Biochemist: The target is a Gnk2-homologous domain-containing protein from Arabis nemorensis: MIDYENTFSMQNPNNVSEDTKSFNKKAMDFLHKLVLKALIPDGIYVVDYAAGEERLGENKLYAMVQCAKITGKCKACLESAIKELSKCCGGKQGARVVLGISCNLRYELYPFLSK

The starting design is a 94-residue minibinder: SLEEFEEAVEKQIDELSLDQLKNIFLMLIVELVKKIKDKKKIIEEVYYILDKIENKEDVEKLMKIVDKLKDYVPKRSIEFLKRILKKIEKKLEQ

Modelled complex:
């Protein structure tokens, strides 16, 4: 069960310097790629998780997605989180969206992932 | 349910990466504080500390936040949050 009423979003207040529509599309496309990667079985059965980086023009985008498997519909949860991200945070250098204990995602233009 | 999620995490907690543990901790905080008046400030403080977490001192900051929640959330969940923080601390020492 996805808890849409318990949503937290937080943005990096800095705007991107490039065209907002182009940046947003590229960032959302990368997050969708990570969603598909997260669904690939990897021996971790408590969460679906994927992280990565991708060059977007002069910037390097770092991102992660995670979903608690108990949610039962992780693709739908993460796609809903991407929609929420585009509502709250378009054109920002970073954002994080959390849908309760169901799923979360984050992107930034700096490396925030652990080794 | 929250209990089901916590039980599932416990069964695999030693196999989770630092980033997975940090994200699980944040998700639990968001759920547990959902009815607290100042929930946004609490979540933002946790997020900031997790983003820059490097050592035991940073984990202790999160432990203090968890202790402040003891009057608002079940004792089982307080204990589980602390268990996750100890695993995070161990990962930071590696």
């Amino acid at each position: 069960m996805i808890d849409y009423e318990n949503t937290f979003s937080m943005q990096n207040p800095n705007n991107v310097s490039e065209d907002t529509k182009s940046f947003n599309k590229k960032a959302m496309d990368f997050l969708h790629k990570l969603v598909l990667k997260a669904l690939i079985p990897d021996g971790i059965y408590v969460v679906d998780y994927a992280a990565g980086e991708e060059r977007l023009g002069e910037n390097k985008l770092y991102a992660m997605v995670q979903c608690a498997k108990i949610t039962g519909k992780c693709k739908a949860c993460l796609e809903s989180a991407i929609k929420e991200l585009s509502k709250c945070c378009g054109g920002k250098q970073g954002a994080r969206v959390v849908l309760g204990i169901s799923c979360n995602l984050r992107y930034e233009l700096y490396p925030f992932l652990s080794k | 349910s929250l209990e089901e999620f916590e039980e599932a995490v416990e069964k695999q907690i030693d196999e989770l990466s630092l980033d997975q543990l940090k994200n699980i901790f944040l998700m639990l905080i968001v759920e547990l504080v959902k009815k607290i008046k100042d929930k946004k400030k609490i979540i933002e403080e946790v997020y900031y500390i997790l983003d820059k977490i490097e050592n035991k001192e940073d984990v202790e900051k999160l432990m203090k936040i968890v202790d402040k929640l003891k009057d608002y959330v079940p004792k089982r969940s307080i204990e589980f949050l602390k268990r996750i923080l100890k695993k995070i601390e161990k990962k930071l020492e590696q």

Where does it sit?

Structural biologist: Its helices lie across the target's strands and neighbouring loops, meeting nonpolar residues such as F8, V46 and I101 and polar ones such as Q66, R96 and R106. All structures and effects on binding here are computed predictions, not measurements. Each design is compared with the best so far, the reference.

Biochemist: What does I24T/K34R/Y48K do to the binder?

Structural biologist: It ranks higher and becomes the reference. T24 trades packing on target V47 for a hydrogen bond to Q66, R34 adds a salt bridge to target D3, and K48 grazes target M10. Better polar pairing may help, but no single change can take the credit.

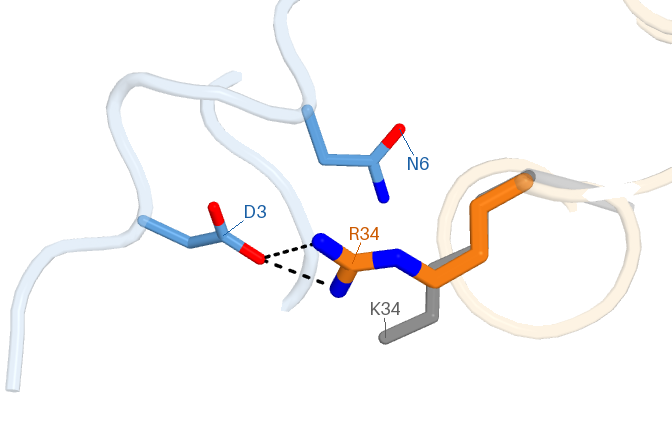
K34R beside target D3 and N6, with the old side chain gray, the new one orange and target residues blue. Only one of the repeated predictions is pictured each time, with dashes for its possible hydrogen bonds; some don't hold up in repeat predictions, and the text doesn't count them.

Biochemist: What about Q12V/E15A/R34H?

Structural biologist: That is predicted to bind worse. Valine cannot make glutamine's hydrogen bonds to the target backbone at G43, Y45 and V46, A15 loses a faint contact, and H34 lacks the bridge to target D3. Any of these could contribute.

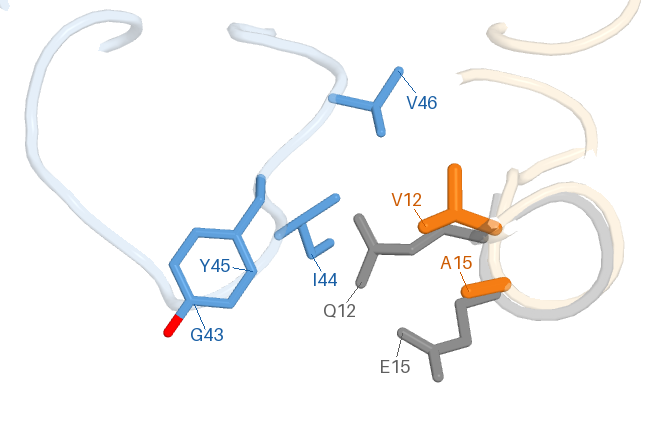
Q12V/E15A beside target G43, I44, Y45 and V46.

Biochemist: And D19N/F80L?

Structural biologist: It ranks lower. N19 keeps its hydrogen bond to the backbone of target S114 but loses the other bond to that serine, and binder Q20 loses target Q66. Position 80 has no steady target contact either way, so any effect there is probably indirect.

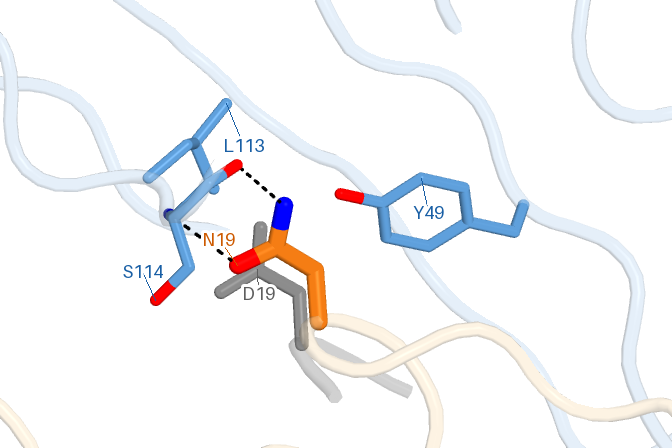
D19N with target Y49, L113 and S114.

Biochemist: How does E15K/L16F fare?

Structural biologist: It ranks far lower. Light contacts become closer packing, K15 on target I44 and F16 on target I44, V46 and V47. However, binder Q20 and K22 lose hydrogen bonds to target Q66 and S114, so the added bulk may displace the second helix.

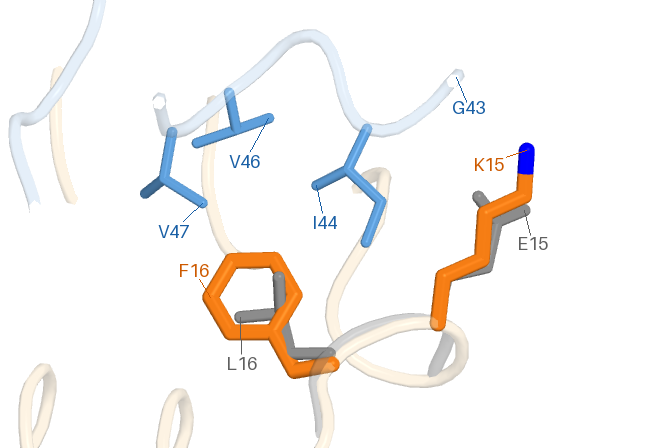
E15K/L16F near target G43, I44, V46 and V47.

Biochemist: What happens with Y47A?

Structural biologist: It is predicted to bind better and is carried forward. Tyrosine packs against target M10, R96 and R106 and hydrogen-bonds to R106, whereas alanine only brushes M10 and R96. Target R96 exchanges a hydrogen bond with binder N23 for a salt bridge with binder D51. Removing the ring perhaps lets those charges meet.

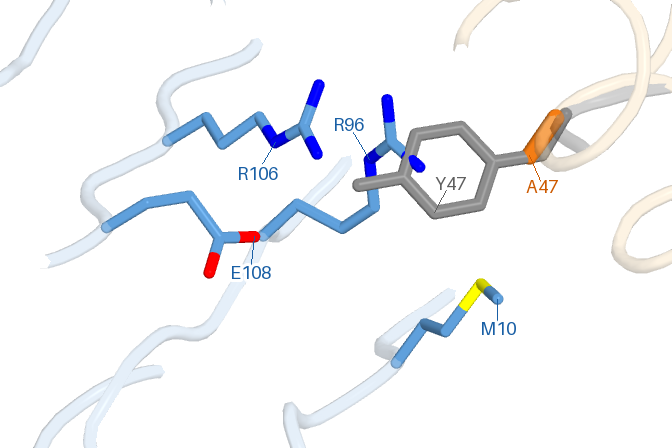
Y47A among target M10, R96, R106 and E108.

Biochemist: And D14P/D19N?

Structural biologist: This design ranks lower. N19 again drops a bond to target S114, and binder Q20 loses target Q66. Position 14 makes no steady target contact, but proline could distort the first helix.

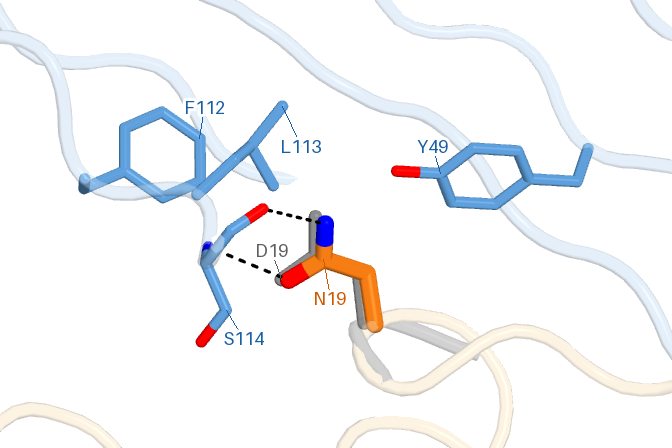
D19N near target Y49, F112, L113 and S114.

Biochemist: What does D19N do alone?

Structural biologist: It ranks about level, so the reference stays. Asparagine preserves the packing on target L113 and S114 and the bond to the latter's backbone. The lost bond seems dispensable, which points to proline in the previous design.

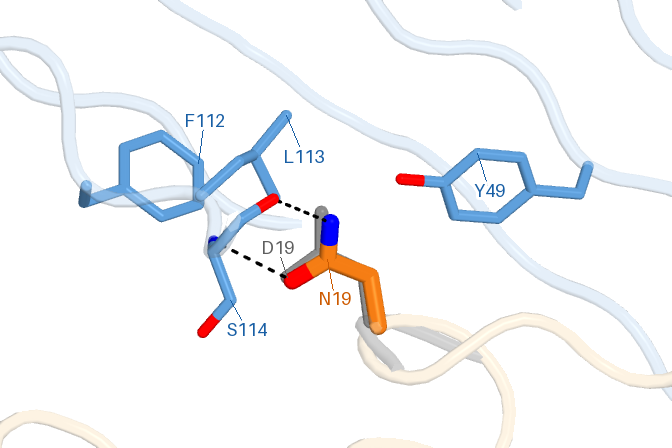
D19N alongside target Y49, F112, L113 and S114.

Biochemist: How about V30A/D51I?

Structural biologist: Predicted binding is far worse. A30 keeps its backbone bond to target N6 but no longer reaches F8 or V98. I51 rests against target R106 without the salt bridges to R96 and R106. Nonpolar packing and charge pairing disappear together, so their costs cannot be separated.

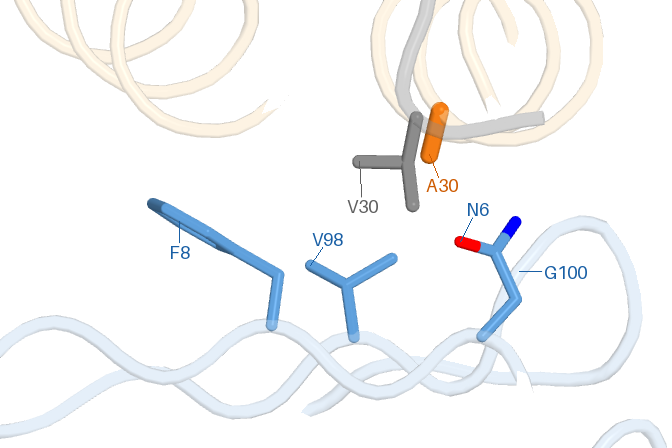
V30A with target N6, F8, V98 and G100.

Biochemist: What comes of F5L/E31Y?

Structural biologist: It ranks lower. L5 still touches target I101 but shifts from A68 to I70. Y31 removes a negative charge near target D3, which should be welcome, yet binder M27 loses target C103 and N104, and binder V30 loses its bond to target N6.

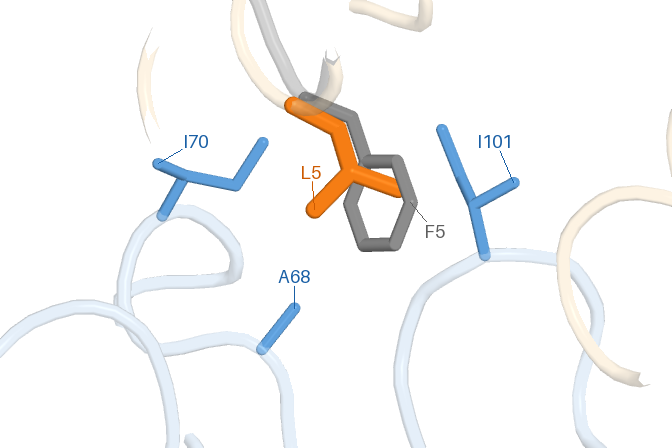
F5L beside target A68, I70 and I101.

Biochemist: And Q12S/E31D?

Structural biologist: The ranking is essentially unchanged, and neither is kept. D31, like glutamate, sits near target D3. S12 gives up the bonds to the target backbone, while binder V9 and L16 gain packing on target V46, possibly compensating.

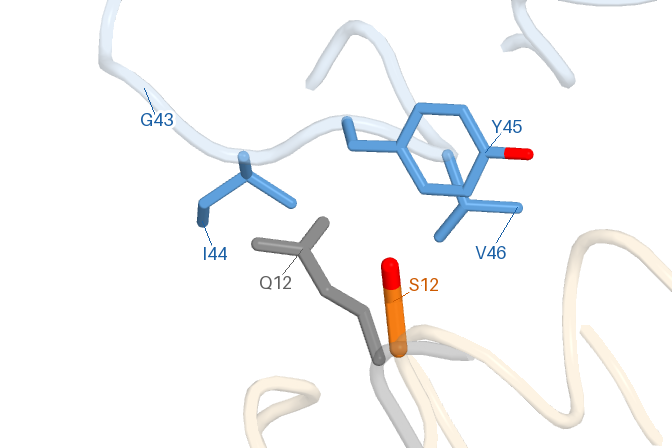
Q12S with target G43, I44, Y45 and V46.

Biochemist: What about E31Y alone?

Structural biologist: It roughly ties with the reference, which stays. Tyrosine lies against target G100 and I101 and removes the charge repulsion, but binder R34 loses its bridge to target D3 and binder V30 its bond to target N6. These may cancel out. The tie also implicates F5L in the earlier pair.

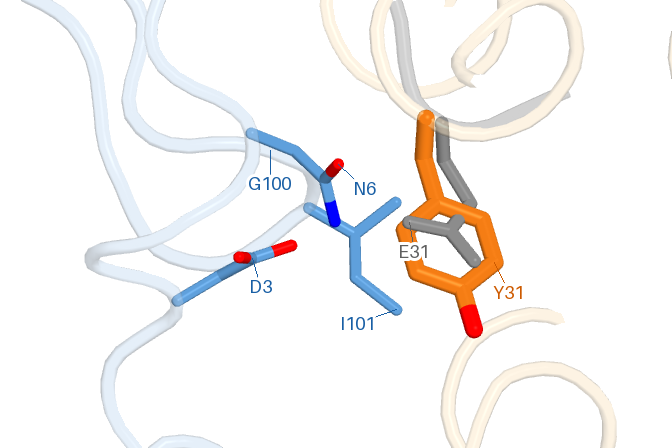
E31Y near target D3, N6, G100 and I101.

Biochemist: How does D19N/N55D/K90E compare?

Structural biologist: It is predicted to bind about as well and is not adopted. N19 behaves as before at target S114, while positions 55 and 90 have no lasting target contact with either side chain.

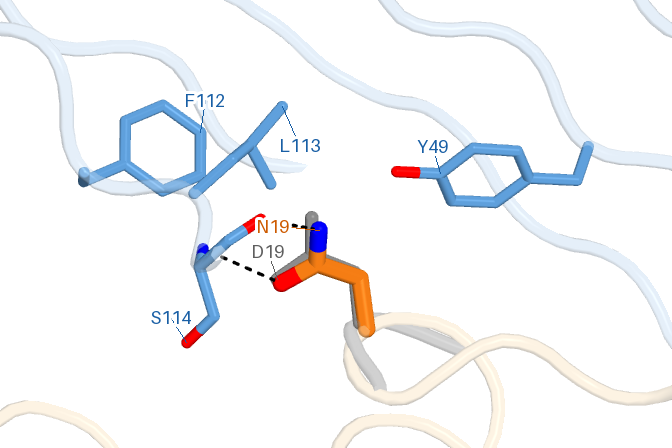
D19N beside target Y49, F112, L113 and S114.

Biochemist: And V9I/D19N?

Structural biologist: This ranks higher, and both changes enter the reference. Valine only skims target V46, whereas the larger isoleucine packs against it, and binder K11 now meets target Y45. Since D19N alone is neutral, the fuller nonpolar contact at position 9 is the likelier cause.

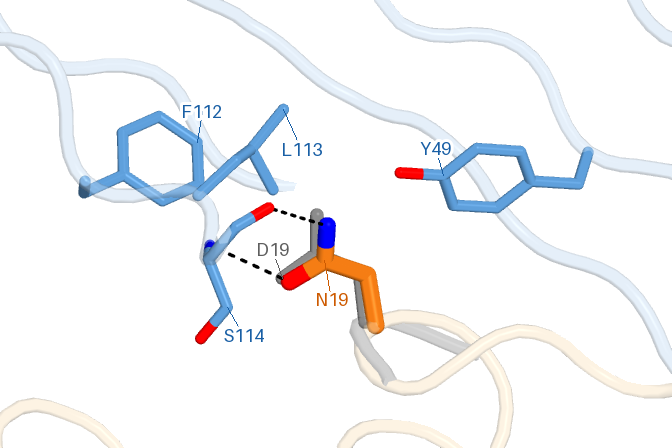
D19N with target Y49, F112, L113 and S114.

Biochemist: What does L16A/A47N do?

Structural biologist: It ranks far lower. A16 leaves target I44, V46 and V47 for Y45, and contacts along the binder's first helix rearrange. N47 gains packing on target M10 and a hydrogen bond to R96. The contacts do not readily explain so large a drop.

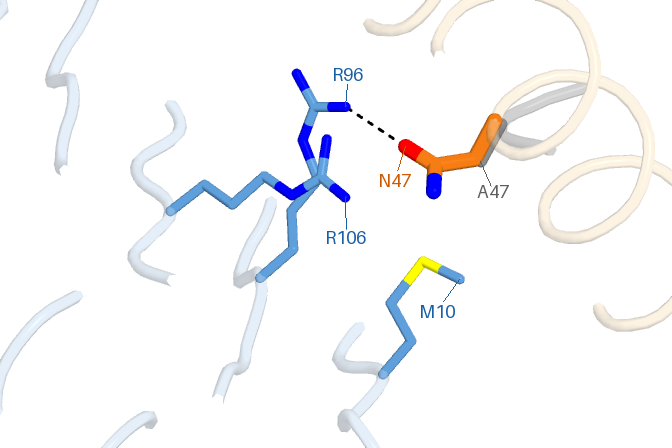
A47N among target M10, R96 and R106.

Biochemist: And I36L?

Structural biologist: There is no appreciable difference in rank, so I36 stays. Neither side chain steadily contacts the target from this loop.

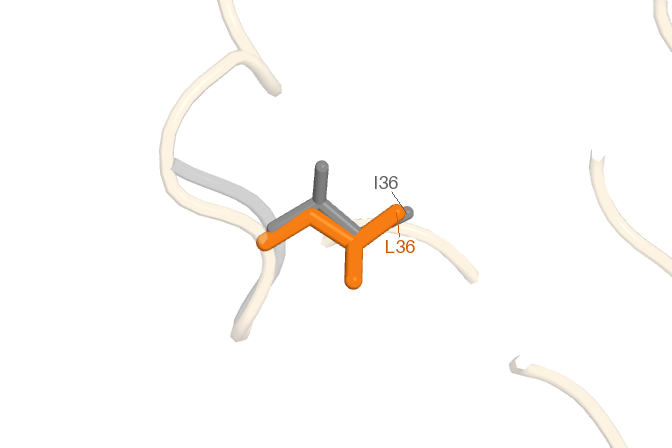
I36L, with no target residue close enough to draw.

Biochemist: What about L26K?

Structural biologist: It is predicted to bind worse. Leucine lightly touches target R96 and V98. Lysine packs against V98 but brings a positive charge close to R96, so repulsion is a plausible cause.

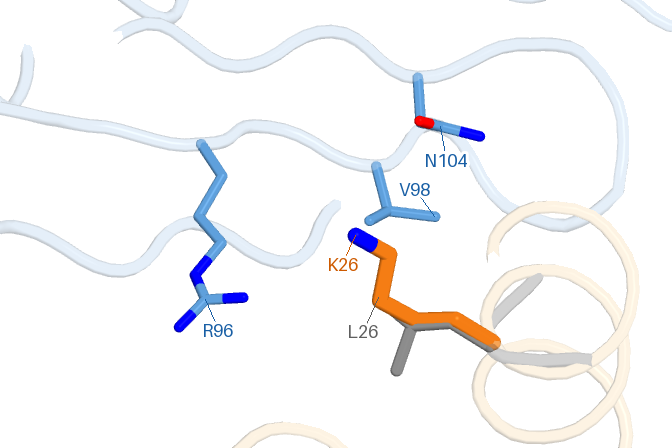
L26K near target R96, V98 and N104.

Biochemist: Which design is best overall?

Structural biologist: The one carrying V9I/D19N/I24T/K34R/Y47A/Y48K. It ranks far higher than the start, with a confidently predicted interface: SLEEFEEAIEKQIDELSLNQLKNTFLMLIVELVRKIKDKKKIIEEVAKILDKIENKEDVEKLMKIVDKLKDYVPKRSIEFLKRILKKIEKKLEQ

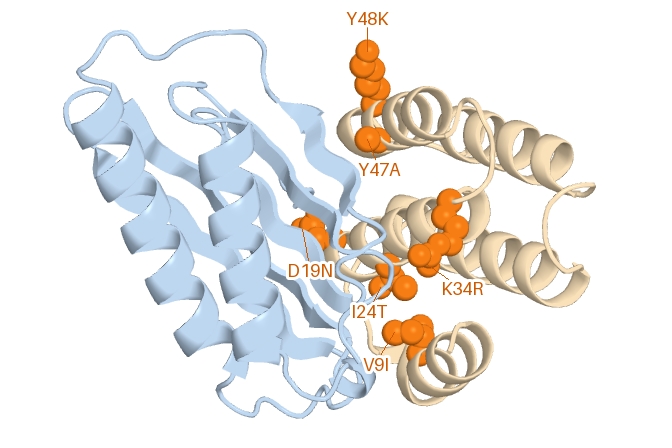
The final complex, with the target pale blue, the binder pale orange and side chains that differ from the start as orange spheres.

Biochemist: So what does this target want from a binder?

Structural biologist: The predictions favor well-fitted nonpolar side chains: binder F5 against target A68, I70 and I101, binder I9 on target V46, and binder V30 on target F8 and V98. Binder M27 sits centrally, though it is never varied.

They also favor polar partners around that packing: binder Q20, N23 and T24 for target Q66, and an acidic D51 for target R96 and R106, with a small alanine nearby at binder position 47. Position 19 accepts aspartate or asparagine against target S114. The hydrogen bonds of binder Q12 and the salt bridge of binder R34 appear replaceable.

On the binder, the predictions argue against a positive charge at 26, proline at 14 and probably leucine at 5. Designs that resize L16, or shrink V30 while removing D51's charge, rank far lower, although that evidence comes only from combined changes.